The target is the cell cycle regulator GcrA from Pseudomonadota, and the binder, an antibody Fv, meets it at a mostly helical site.

Target sequence: MSSLPKDDIVWLWNTTKLSAGQIAMKYKTTKGTVLGIIHRDPRSKPRKPPSQLQQAKRRIAALEKEVKRLQELEASLARKPARMEWKAAA

Starting design: VH: EVQLVESGGGLVQPGGSLRLSCAASGFTFSDYYMHWVRQAPGKGLEWVARIAKDGEYTRYADSVKGRFTISADTSKNTAYLQMNSLRAEDTAVYYCARQILAPNGDDQALDYWGQGTLVTVSS VL: DIQMTQSPSSLSASVGDRVTITCRASQDISSYGSGDLAWYQQKPGKAPKLLIYWASTLQSGVPSRFSGSGSGTDFTLTISSLQPEDFATYYCQQNLATPFTFGQGTKVEIK

Co-folded model of the target and the binder:
Amino acid sequence: MSSLPKDDIVWLWNTTKLSAGQIAMKYKTTKGTVLGIIHRDPRSKPRKPPSQLQQAKRRIAALEKEVKRLQELEASLARKPARMEWKAAA
Amino acid sequence: EVQLVESGGGLVQPGGSLRLSCAASGFTFSDYYMHWVRQAPGKGLEWVARIAKDGEYTRYADSVKGRFTISADTSKNTAYLQMNSLRAEDTAVYYCARQILAPNGDDQALDYWGQGTLVTVSS
Amino acid sequence: DIQMTQSPSSLSASVGDRVTITCRASQDISSYGSGDLAWYQQKPGKAPKLLIYWASTLQSGVPSRFSGSGSGTDFTLTISSLQPEDFATYYCQQNLATPFTFGQGTKVEIK
């Protein structure tokens, strides 16, 4: 689409770790188109190749996903007892 | 225990200025992106602006672009909305809201909102 | 800009009823097989409260009677058994592209 939201594409590039391919998938365009937008926009931040820190962050994200799954299971088990009665805070 | 408390609203004449503050507590402020959303009396919600934590990545609704500036001071856990050249159509309750932390950072839903501060722009 | 249109503008229903609110985007807001759509509840004099994000994901602490569905341009919020505390105005919001526009709202009244 000629009306791709270039500002939002650059935002995701600058504020997340999403790949150009993932951003392309989100906006239903191609990786090449996203890379072109990022390259031409002076607001775009450079990215570095994956490092040992990047690899550690990927492992941390996987573990955080597993923790979230276990927390949801724990919350489900906690709901089997009678629910706590909550009073509204004014 | 997440809290967002807006302040700085009031009555102002057209062409005037106001600065809104959003004091945050109960979470690590520097981990979140902040938004401002407004609601004219009896009307629906209108997104106004968002900011990344360092101020370099701001975005505004066209209706306020060039007149409003969103900013943040992480040392004070506070977001701001500087409103200049105010018009009658800017009359609204202004909410600050916190963007949800999505696993990939690619969802911008607003999971906590302040109680709002009223801005009235009237001759 | 992406326009969001809610239907109906208002409805009146009894406690226990199944309530359905729809939201239509002026362009496809799908993302990864779902959508960049949130639902909010707002009670009179109060700030909005997030119910659903990413079209169908229930926010923590929101009762399971609320659910979201849809993709592409058409999205639905469903309340499976309306409760007295569900009297409110409901808004959808797209967050695919700025400005992150809201629907005009749907007021739900209890008969």
């Amino acid at each position: 689409m000629s009306s791709l939201p270039k500002d939002d594409i650059v935002w995701l590039w600058n504020t997340t770790k999403l790949s150009a391919g993932q951003i392309a998938m989100k906006y239903k365009t191609t990786k090449g188109t996203v890379l072109g937008i990022i390259h031409r926009d002076p607001r775009s931040k450079p990215r570095k190749p994956p490092s040992q820190l990047q690899q550690a962050k990927r492992r941390i994200a996987a573990l955080e996903k597993e923790v979230k799954r276990l927390q949801e299971l724990e919350a489900s088990l906690a709901r089997k007892p009678a629910r706590m009665e909550w009073k509204a805070a004014a | 225990e997440v809290q967002l408390v807006e302040s700085g609203g009031g009555l102002v004449q057209p062409g005037g200025s106001l600065r809104l503050s959003c004091a945050a507590s109960g979470f690590t402020f520097s981990d979140y992106y902040m938004h401002w959303v407004r609601q004219a009396p009896g009307k629906g919600l209108e997104w106004v602006a968002r900011i990344a934590k360092d101020g370099e990545y701001t975005r505004y609704a066209d209706s306020v672009k060039g007149r409003f500036t969103i900013s943040a001071d992480t040392s004070k856990n506070t977001a701001y909305l500087q409103m200049n050249s105010l018009r009658a159509e800017d009359t609204a309750v202004y909410y600050c809201a916190r963007q949800i932390l999505a696993p990939n950072g690619d969802d911008q839903a607003l999971d906590y909102w302040g109680q709002g501060t009223l801005v009235t722009v009237s001759s | 800009d992406i326009q969001m249109t809610q239907s109906p503008s208002s409805l009146s229903a009894s406690v226990g009823d199944r309530v359905t609110i729809t939201c239509r985007a002026s362009q496809d807001i799908s993302s990864y097989g779902s959508g960049d759509l949130a639902w909010y509840q707002q009670k009179p004099g109060k700030a909005p409260k997030l119910l659903i994000y990413w079209a169908s994901t229930l926010q923590s602490g929101v009762p399971s009677r609320f659910s979201g569905s849809g993709s592409g341009t058409d999205f639905t919020l469903t309340i499976s058994s309306l409760q007295p505390e569900d009297f409110a105005t409901y808004y959808c919001q797209q967050n695919l592209a700025t400005p992150f526009t809201f629907g005009q709202g749907t007021k739900v009244e209890i008969k």

The site includes helical residues from Asp7 to Thr15 and from Gln22 to Tyr27, with loop residues such as Leu18 and Lys45. Binder residues are marked VH or VL, and unmarked residues belong to the target. Numbering is sequential along each chain, not by an antibody scheme. All structures and outcomes here are computed rather than measured, so real binding may differ.

At the start, VH surrounds Trp11 and VL gathers around Lys26, while both reach Asp8. Each mutant is made from, and compared with, the working design, meaning the best so far.

## VL position 98

What does VL T98I do in CDR-L3? It is predicted to be strongly deleterious and is dropped. VL Thr98 rests against Asp8 and hydrogen-bonds to it through both backbone and side chain. The mutant cannot be placed reliably on the target, plausibly because isoleucine has no hydroxyl to offer the carboxylate.

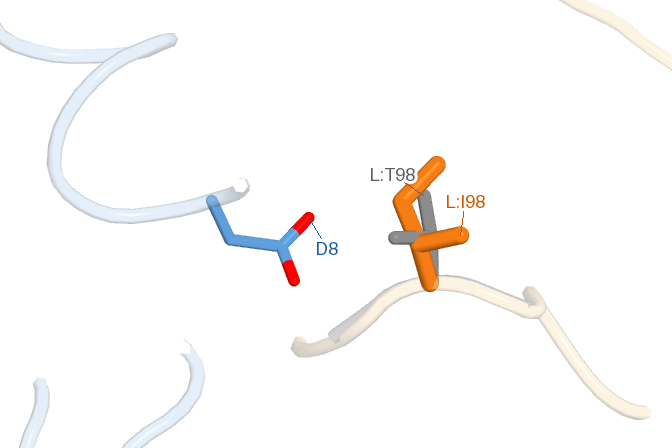
VL T98I beside Asp8, with the old side chain gray, the new one orange and target residues blue. Here and below, any dashes link polar atoms that lie close in one sampled model; the text follows the consensus of the predictions, so the two can differ.

## VL positions 30 and 100

How do VL S30G in CDR-L1 and VL F100M in CDR-L3 fare? This mutant is a far poorer predicted binder, with no dependable bound structure, and is set aside. VL Ser30 only grazes Lys26 and Lys28, as VL Phe100 does Asp8, so the contacts do not explain the loss.

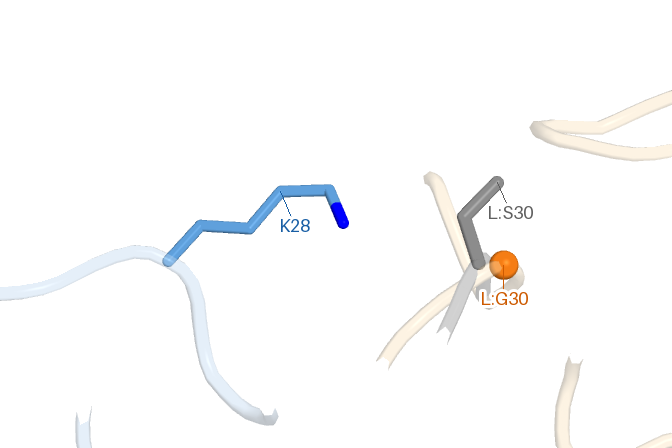
VL S30G with Lys28.

## VH position 50 and VL position 32

What follows from VH R50Y in CDR-H2 with VL Y32W in CDR-L1? The pair is rejected as strongly deleterious in the prediction. VH Arg50 forms a salt bridge with Asp8 and lies against Trp11, while VL Tyr32 touches Met25 and Lys26 and hydrogen-bonds to the Gln22 backbone. The mutant's placement is uncertain, and either the lost charge or the larger VL ring could be responsible.

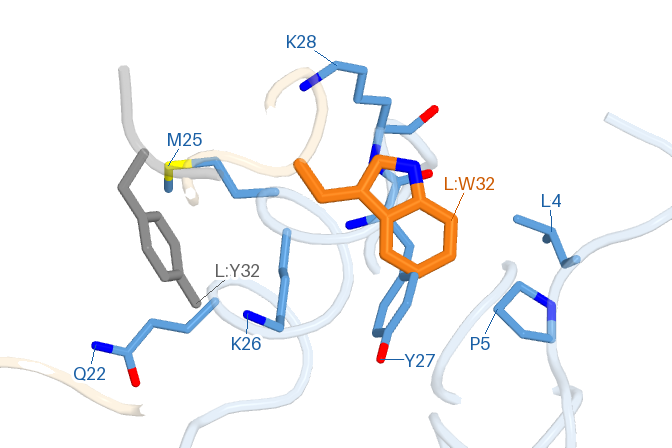
VL Y32W among target residues including Gln22, Met25 and Lys26.

## VH position 50 and VL position 100

And VH R50L with VL F100V? The result is a much poorer predicted binder, so the working design stands. No trustworthy complex emerges. Leucine might still cover Trp11, but it cannot replace the salt bridge from VH Arg50 to Asp8. Shrinking VL Phe100 may also contribute.

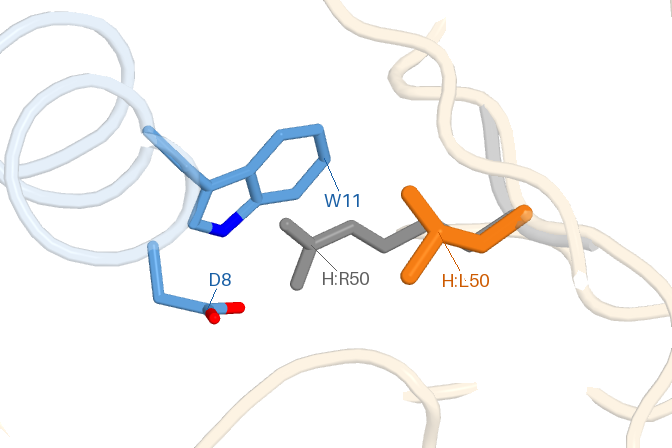
VL's partner chain at VH R50L, with Asp8 and Trp11.

## VH position 57 and VL position 98

What happens when VH Y57F in CDR-H2 accompanies VL T98K? The predicted effect is severely deleterious, and neither is kept. VH Tyr57 lies against Trp11, Asn14 and Lys45, and phenylalanine preserves its ring. Lysine might seem suited to Asp8, but could be too long to reproduce the hydrogen bonding of VL Thr98. Without a reliable structure, this remains a guess.

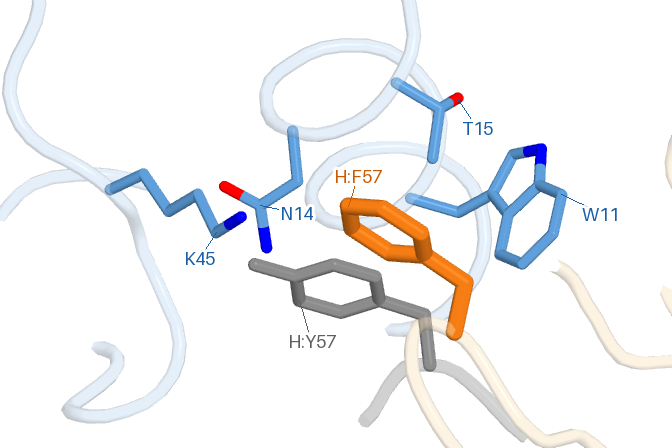
VH Y57F with Trp11, Asn14, Thr15 and Lys45.

## VH position 57 and VL position 31

How does VH Y57F fare alongside VL S31P in CDR-L1? Predicted binding is far poorer, and the mutant is discarded. Its contacts are uncertain, but proline removes the hydroxyl that VL Ser31 offers Lys26 and restricts the backbone. Since VH Y57F is never tried alone, its share of the loss is unknown.

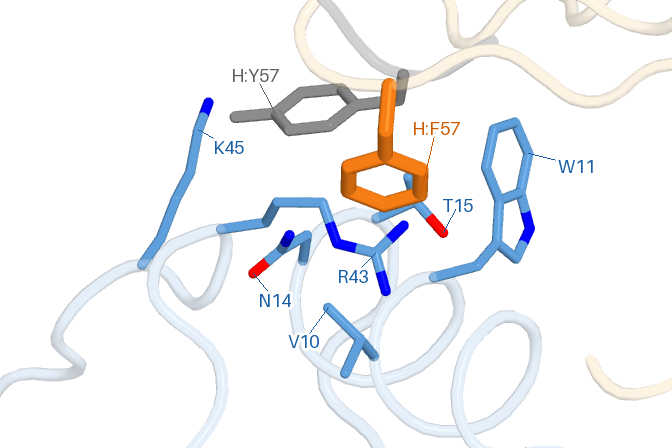
VH Y57F among target residues including Trp11, Asn14, Arg43 and Lys45.

## VH position 33 and VL position 97

What of VH Y33L in CDR-H1 with VL A97I in CDR-L3? They are predicted to be deleterious and are left behind. VH Tyr33 contacts Trp11 and Thr15, hydrogen-bonding to the latter's backbone, while VL Ala97 touches Pro5. The mutant has no clear placement. Lost polarity near Thr15 or crowding at Pro5 might account for this.

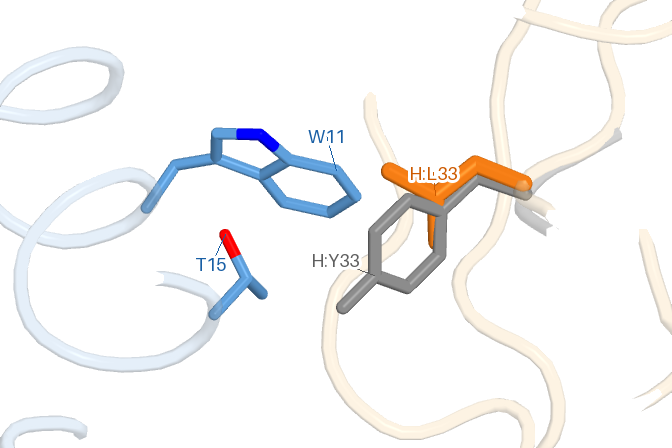
VH Y33L with Trp11 and Thr15.

## VH position 50

What does VH R50W do alone? It makes a far poorer predicted binder and is rejected. Tryptophan is bulky and cannot form the salt bridge to Asp8, and no convincing complex results. Tyrosine, leucine and tryptophan all remove the charge here, which suggests that arginine's pairing with Asp8 matters.

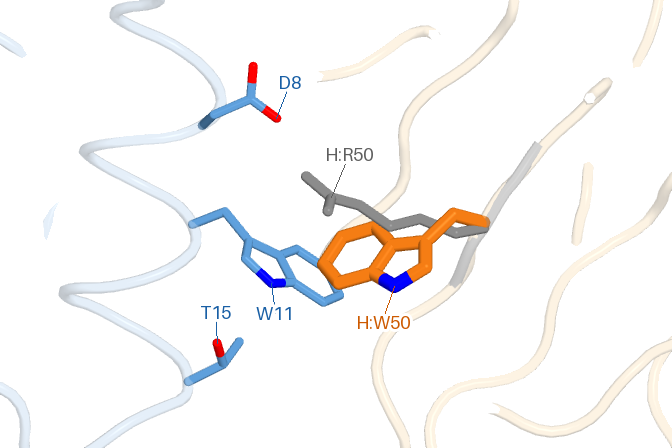
VH R50W with Asp8, Trp11 and Thr15.

## VH position 106 and VL position 96

How do VH D106S in CDR-H3 and VL L96V in CDR-L3 turn out? The mutant is a poorer predicted binder and is not retained. VH Asp106 touches Leu18 and bonds through its backbone to Lys26. VL Leu96 lies against Lys26 and Tyr27, with a backbone hydrogen bond to the latter. Both replacements are shorter and may loosen the packing, though the new contacts cannot be assigned.

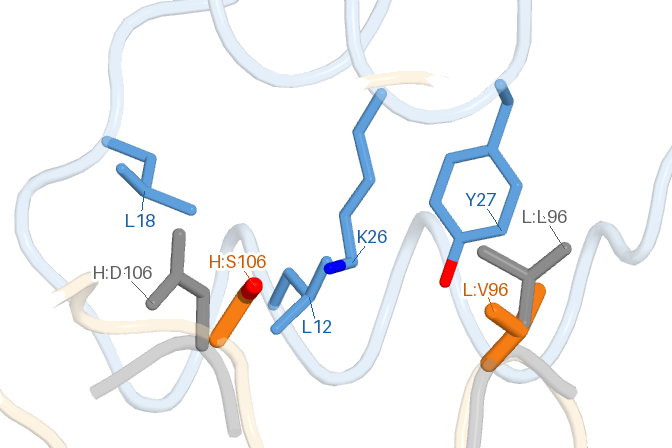
VL L96V and VH D106S with Leu12, Leu18, Lys26 and Tyr27.

## VH positions 52 and 57

What comes of VH A52S and VH Y57L, both in CDR-H2? Together they are predicted to be beneficial, and both enter the working design. VH Ser52 touches Trp11 as alanine did. VH Leu57 keeps Trp11 and Asn14 but exchanges Lys45 for Arg43, and Lys45 gains a salt bridge with VH Asp54. Removing the ring may free the lysine to pair, although neither substitution can be credited alone.

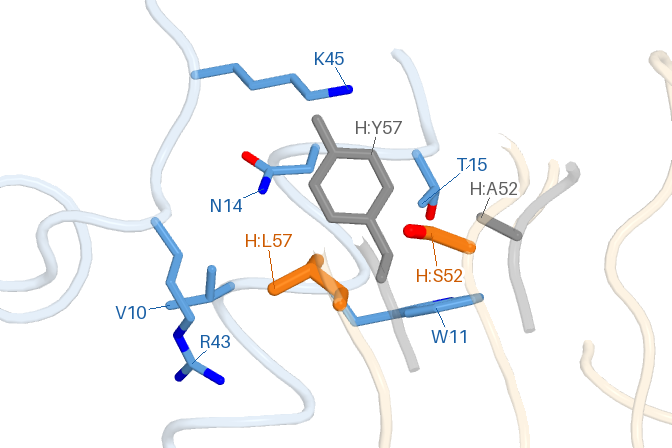
VH Y57L and VH A52S among target residues including Trp11, Asn14, Arg43 and Lys45.

## VH position 52

What is the effect of VH S52L? It is strongly deleterious in the prediction, so serine stays. VH Ser52 sits against Trp11, whereas the leucine mutant finds no reliable fit. Alanine and serine are both accommodated, suggesting room for only a small side chain.

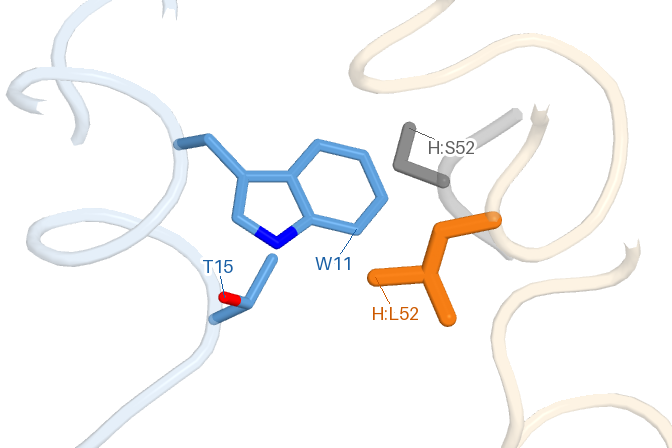
VH S52L with Trp11 and Thr15.

## VH position 33 and VL position 30

What about VH Y33Q with VL S30N? This is a far better predicted binder and becomes the working design. VH Gln33 touches Trp11 and Thr15 just as tyrosine does in the preceding design, where the backbone hydrogen bond is already absent. VL Asn30 brushes Lys26 and no longer Lys28. Elsewhere, VH Asp106 gains a salt bridge with Lys26. That may help, but the substituted residues' own contacts do not explain so large a gain.

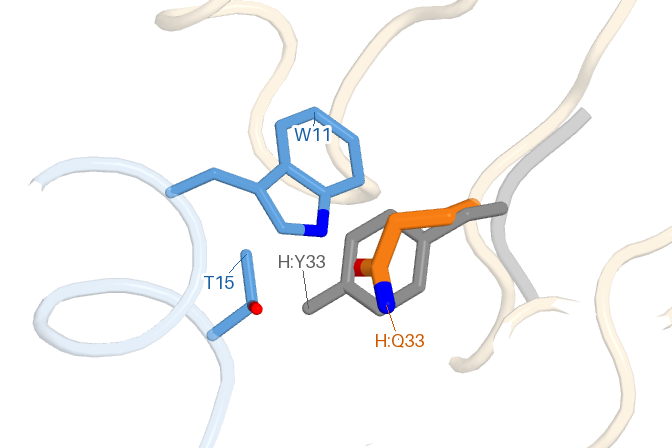
VH Y33Q with Trp11 and Thr15.

## VH position 54

How does VH D54W in CDR-H2 compare? It is predicted to be roughly neutral and is not adopted. The salt bridge to Lys45 gives way to tryptophan packing against that lysine, and VH Glu56 gains a hydrogen bond to Asn14. The gains may simply offset the loss.

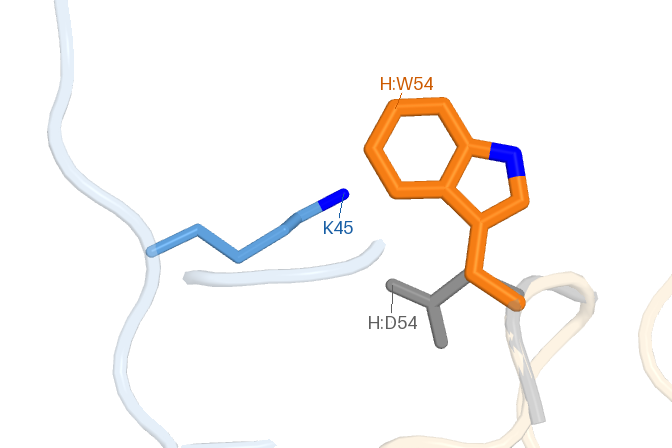
VH D54W with Lys45.

## VH position 106

And VH D106W in CDR-H3? The substitution is predicted to be beneficial and is carried forward. VH Asp106 touches Leu18 and pairs with Lys26. Tryptophan gives up the salt bridge but spreads across Thr16, Leu18 and Lys26, while VL Tyr32 gains packing against Gln22 and Lys26. Covering the leucine and the lysine's hydrocarbon stem seems to outweigh the lost charge.

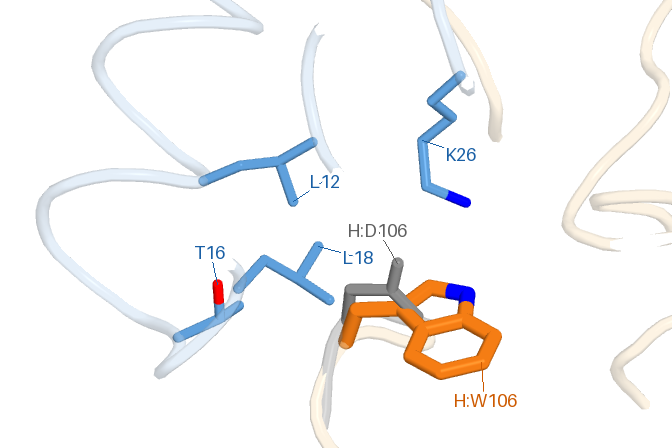
VH D106W with Leu12, Thr16, Leu18 and Lys26.

## VH positions 57 and 108

What results from VH L57D with VH Q108I in CDR-H3? The mutant is a poorer predicted binder and is dropped. VH Leu57 by now contacts Val10, Trp11, Asn14 and Arg43. Aspartate trades Val10 and Arg43 for Thr15, a hydrogen bond to Asn14 and a salt bridge to Lys45. VH Gln108 touches and hydrogen-bonds to Trp11, whereas isoleucine makes no lasting contact.

Nearby, VH Glu56 pairs with Lys45, and VH Arg59 reaches Trp11 and the Asp7 backbone. However, VH Gln33 leaves Thr15, and the salt bridges from VH Arg50 to Asp8 and VH Arg59 to Asp7 disappear. The new contacts apparently fail to repay these losses.

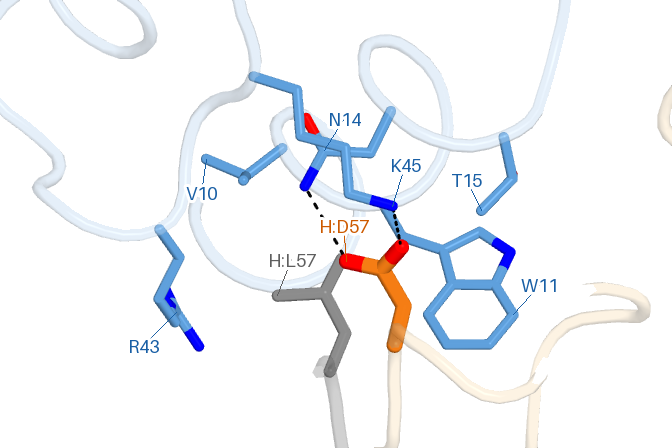
VH L57D among target residues including Trp11, Asn14, Thr15 and Lys45.

## VL positions 32 and 54

What happens with VL Y32D plus VL W54Q in CDR-L2? A strongly deleterious effect is predicted, and neither is kept. VL Tyr32 covers Gln22, Met25 and Lys26 and bonds to the Gln22 backbone. Aspartate holds none of these, and a new salt bridge from VH Glu56 to Lys45 does not compensate. VL position 54 has no persistent target contact before or after, so the lost tyrosine is the likelier cause, though an indirect effect is possible.

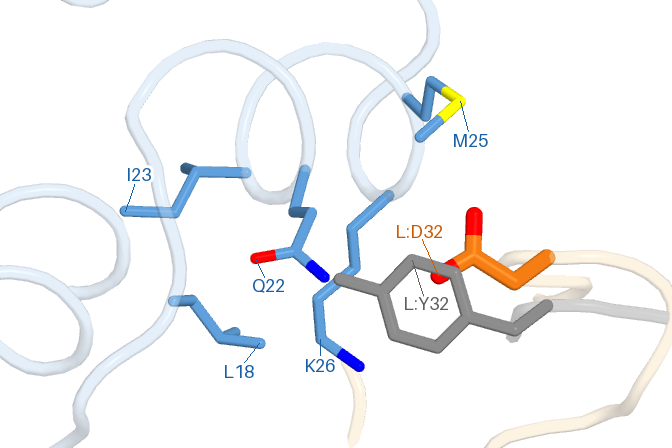
VL Y32D with Leu18, Gln22, Ile23, Met25 and Lys26.

## VL positions 98 and 100

How do VL T98P and VL F100L fare together? They give a much poorer predicted binder, leaving the working design unchanged. VL Pro98 still touches Asp8 but, lacking a hydroxyl and a backbone NH, no longer hydrogen-bonds to it. VL Leu100 loses phenylalanine's faint Asp8 contact. The hydrogen bond from VH Gln108 to Trp11 also goes, as does packing of VL Asp28 on Lys28 and VL Tyr32 on Gln22. As with isoleucine and lysine at VL position 98, disturbed bonding to Asp8 is a plausible cause.

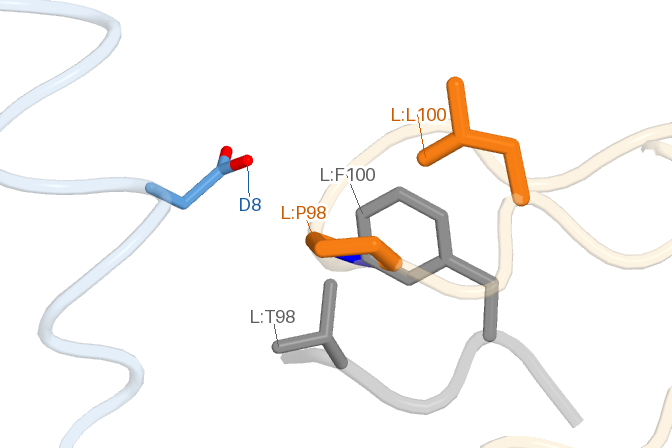
VL T98P and VL F100L with Asp8.

## The resulting design

The best design overall carries VH Y33Q, VH A52S, VH Y57L, VH D106W and VL S30N. It is a far better predicted binder than the start, with a confidently modelled interface.

Final design: VH: EVQLVESGGGLVQPGGSLRLSCAASGFTFSDYQMHWVRQAPGKGLEWVARISKDGELTRYADSVKGRFTISADTSKNTAYLQMNSLRAEDTAVYYCARQILAPNGWDQALDYWGQGTLVTVSS VL: DIQMTQSPSSLSASVGDRVTITCRASQDINSYGSGDLAWYQQKPGKAPKLLIYWASTLQSGVPSRFSGSGSGTDFTLTISSLQPEDFATYYCQQNLATPFTFGQGTKVEIK

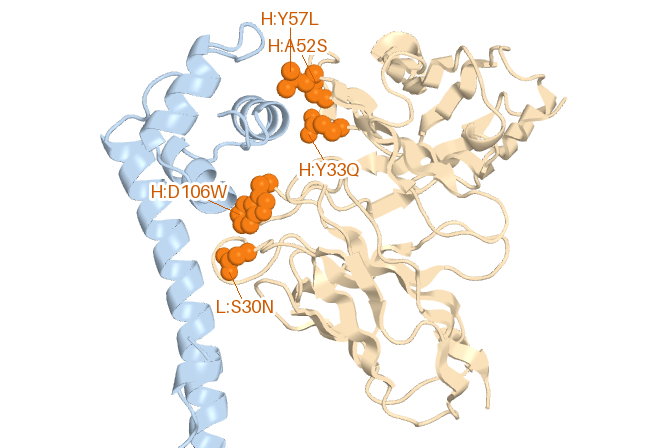
The whole final complex, with the target pale blue, the binder pale orange and side chains that differ from the start as orange spheres.

## What this target wants

At Asp7 and Asp8, the predictions favor positive charge and close hydrogen bonding, supplied by VH Arg59, VH Arg50 and VL Thr98. Around Trp11, they favor a small residue at VH position 52, with VH Leu57, VH Gln33 and VH Gln108, although the evidence for these three comes from paired substitutions. Near Lys45, VH position 54 accepts aspartate or tryptophan about equally.

Around Leu18 and Lys26, the predictions favor broad aromatic cover from VH Trp106 and VL Tyr32, alongside packing from VL Leu96 and polar partners for the lysine in VL Ser31 and VL Asp36. They argue against removing the charge at VH position 50, replacing VL Thr98, adding bulk at VH position 52 and, less certainly, giving up VL Tyr32.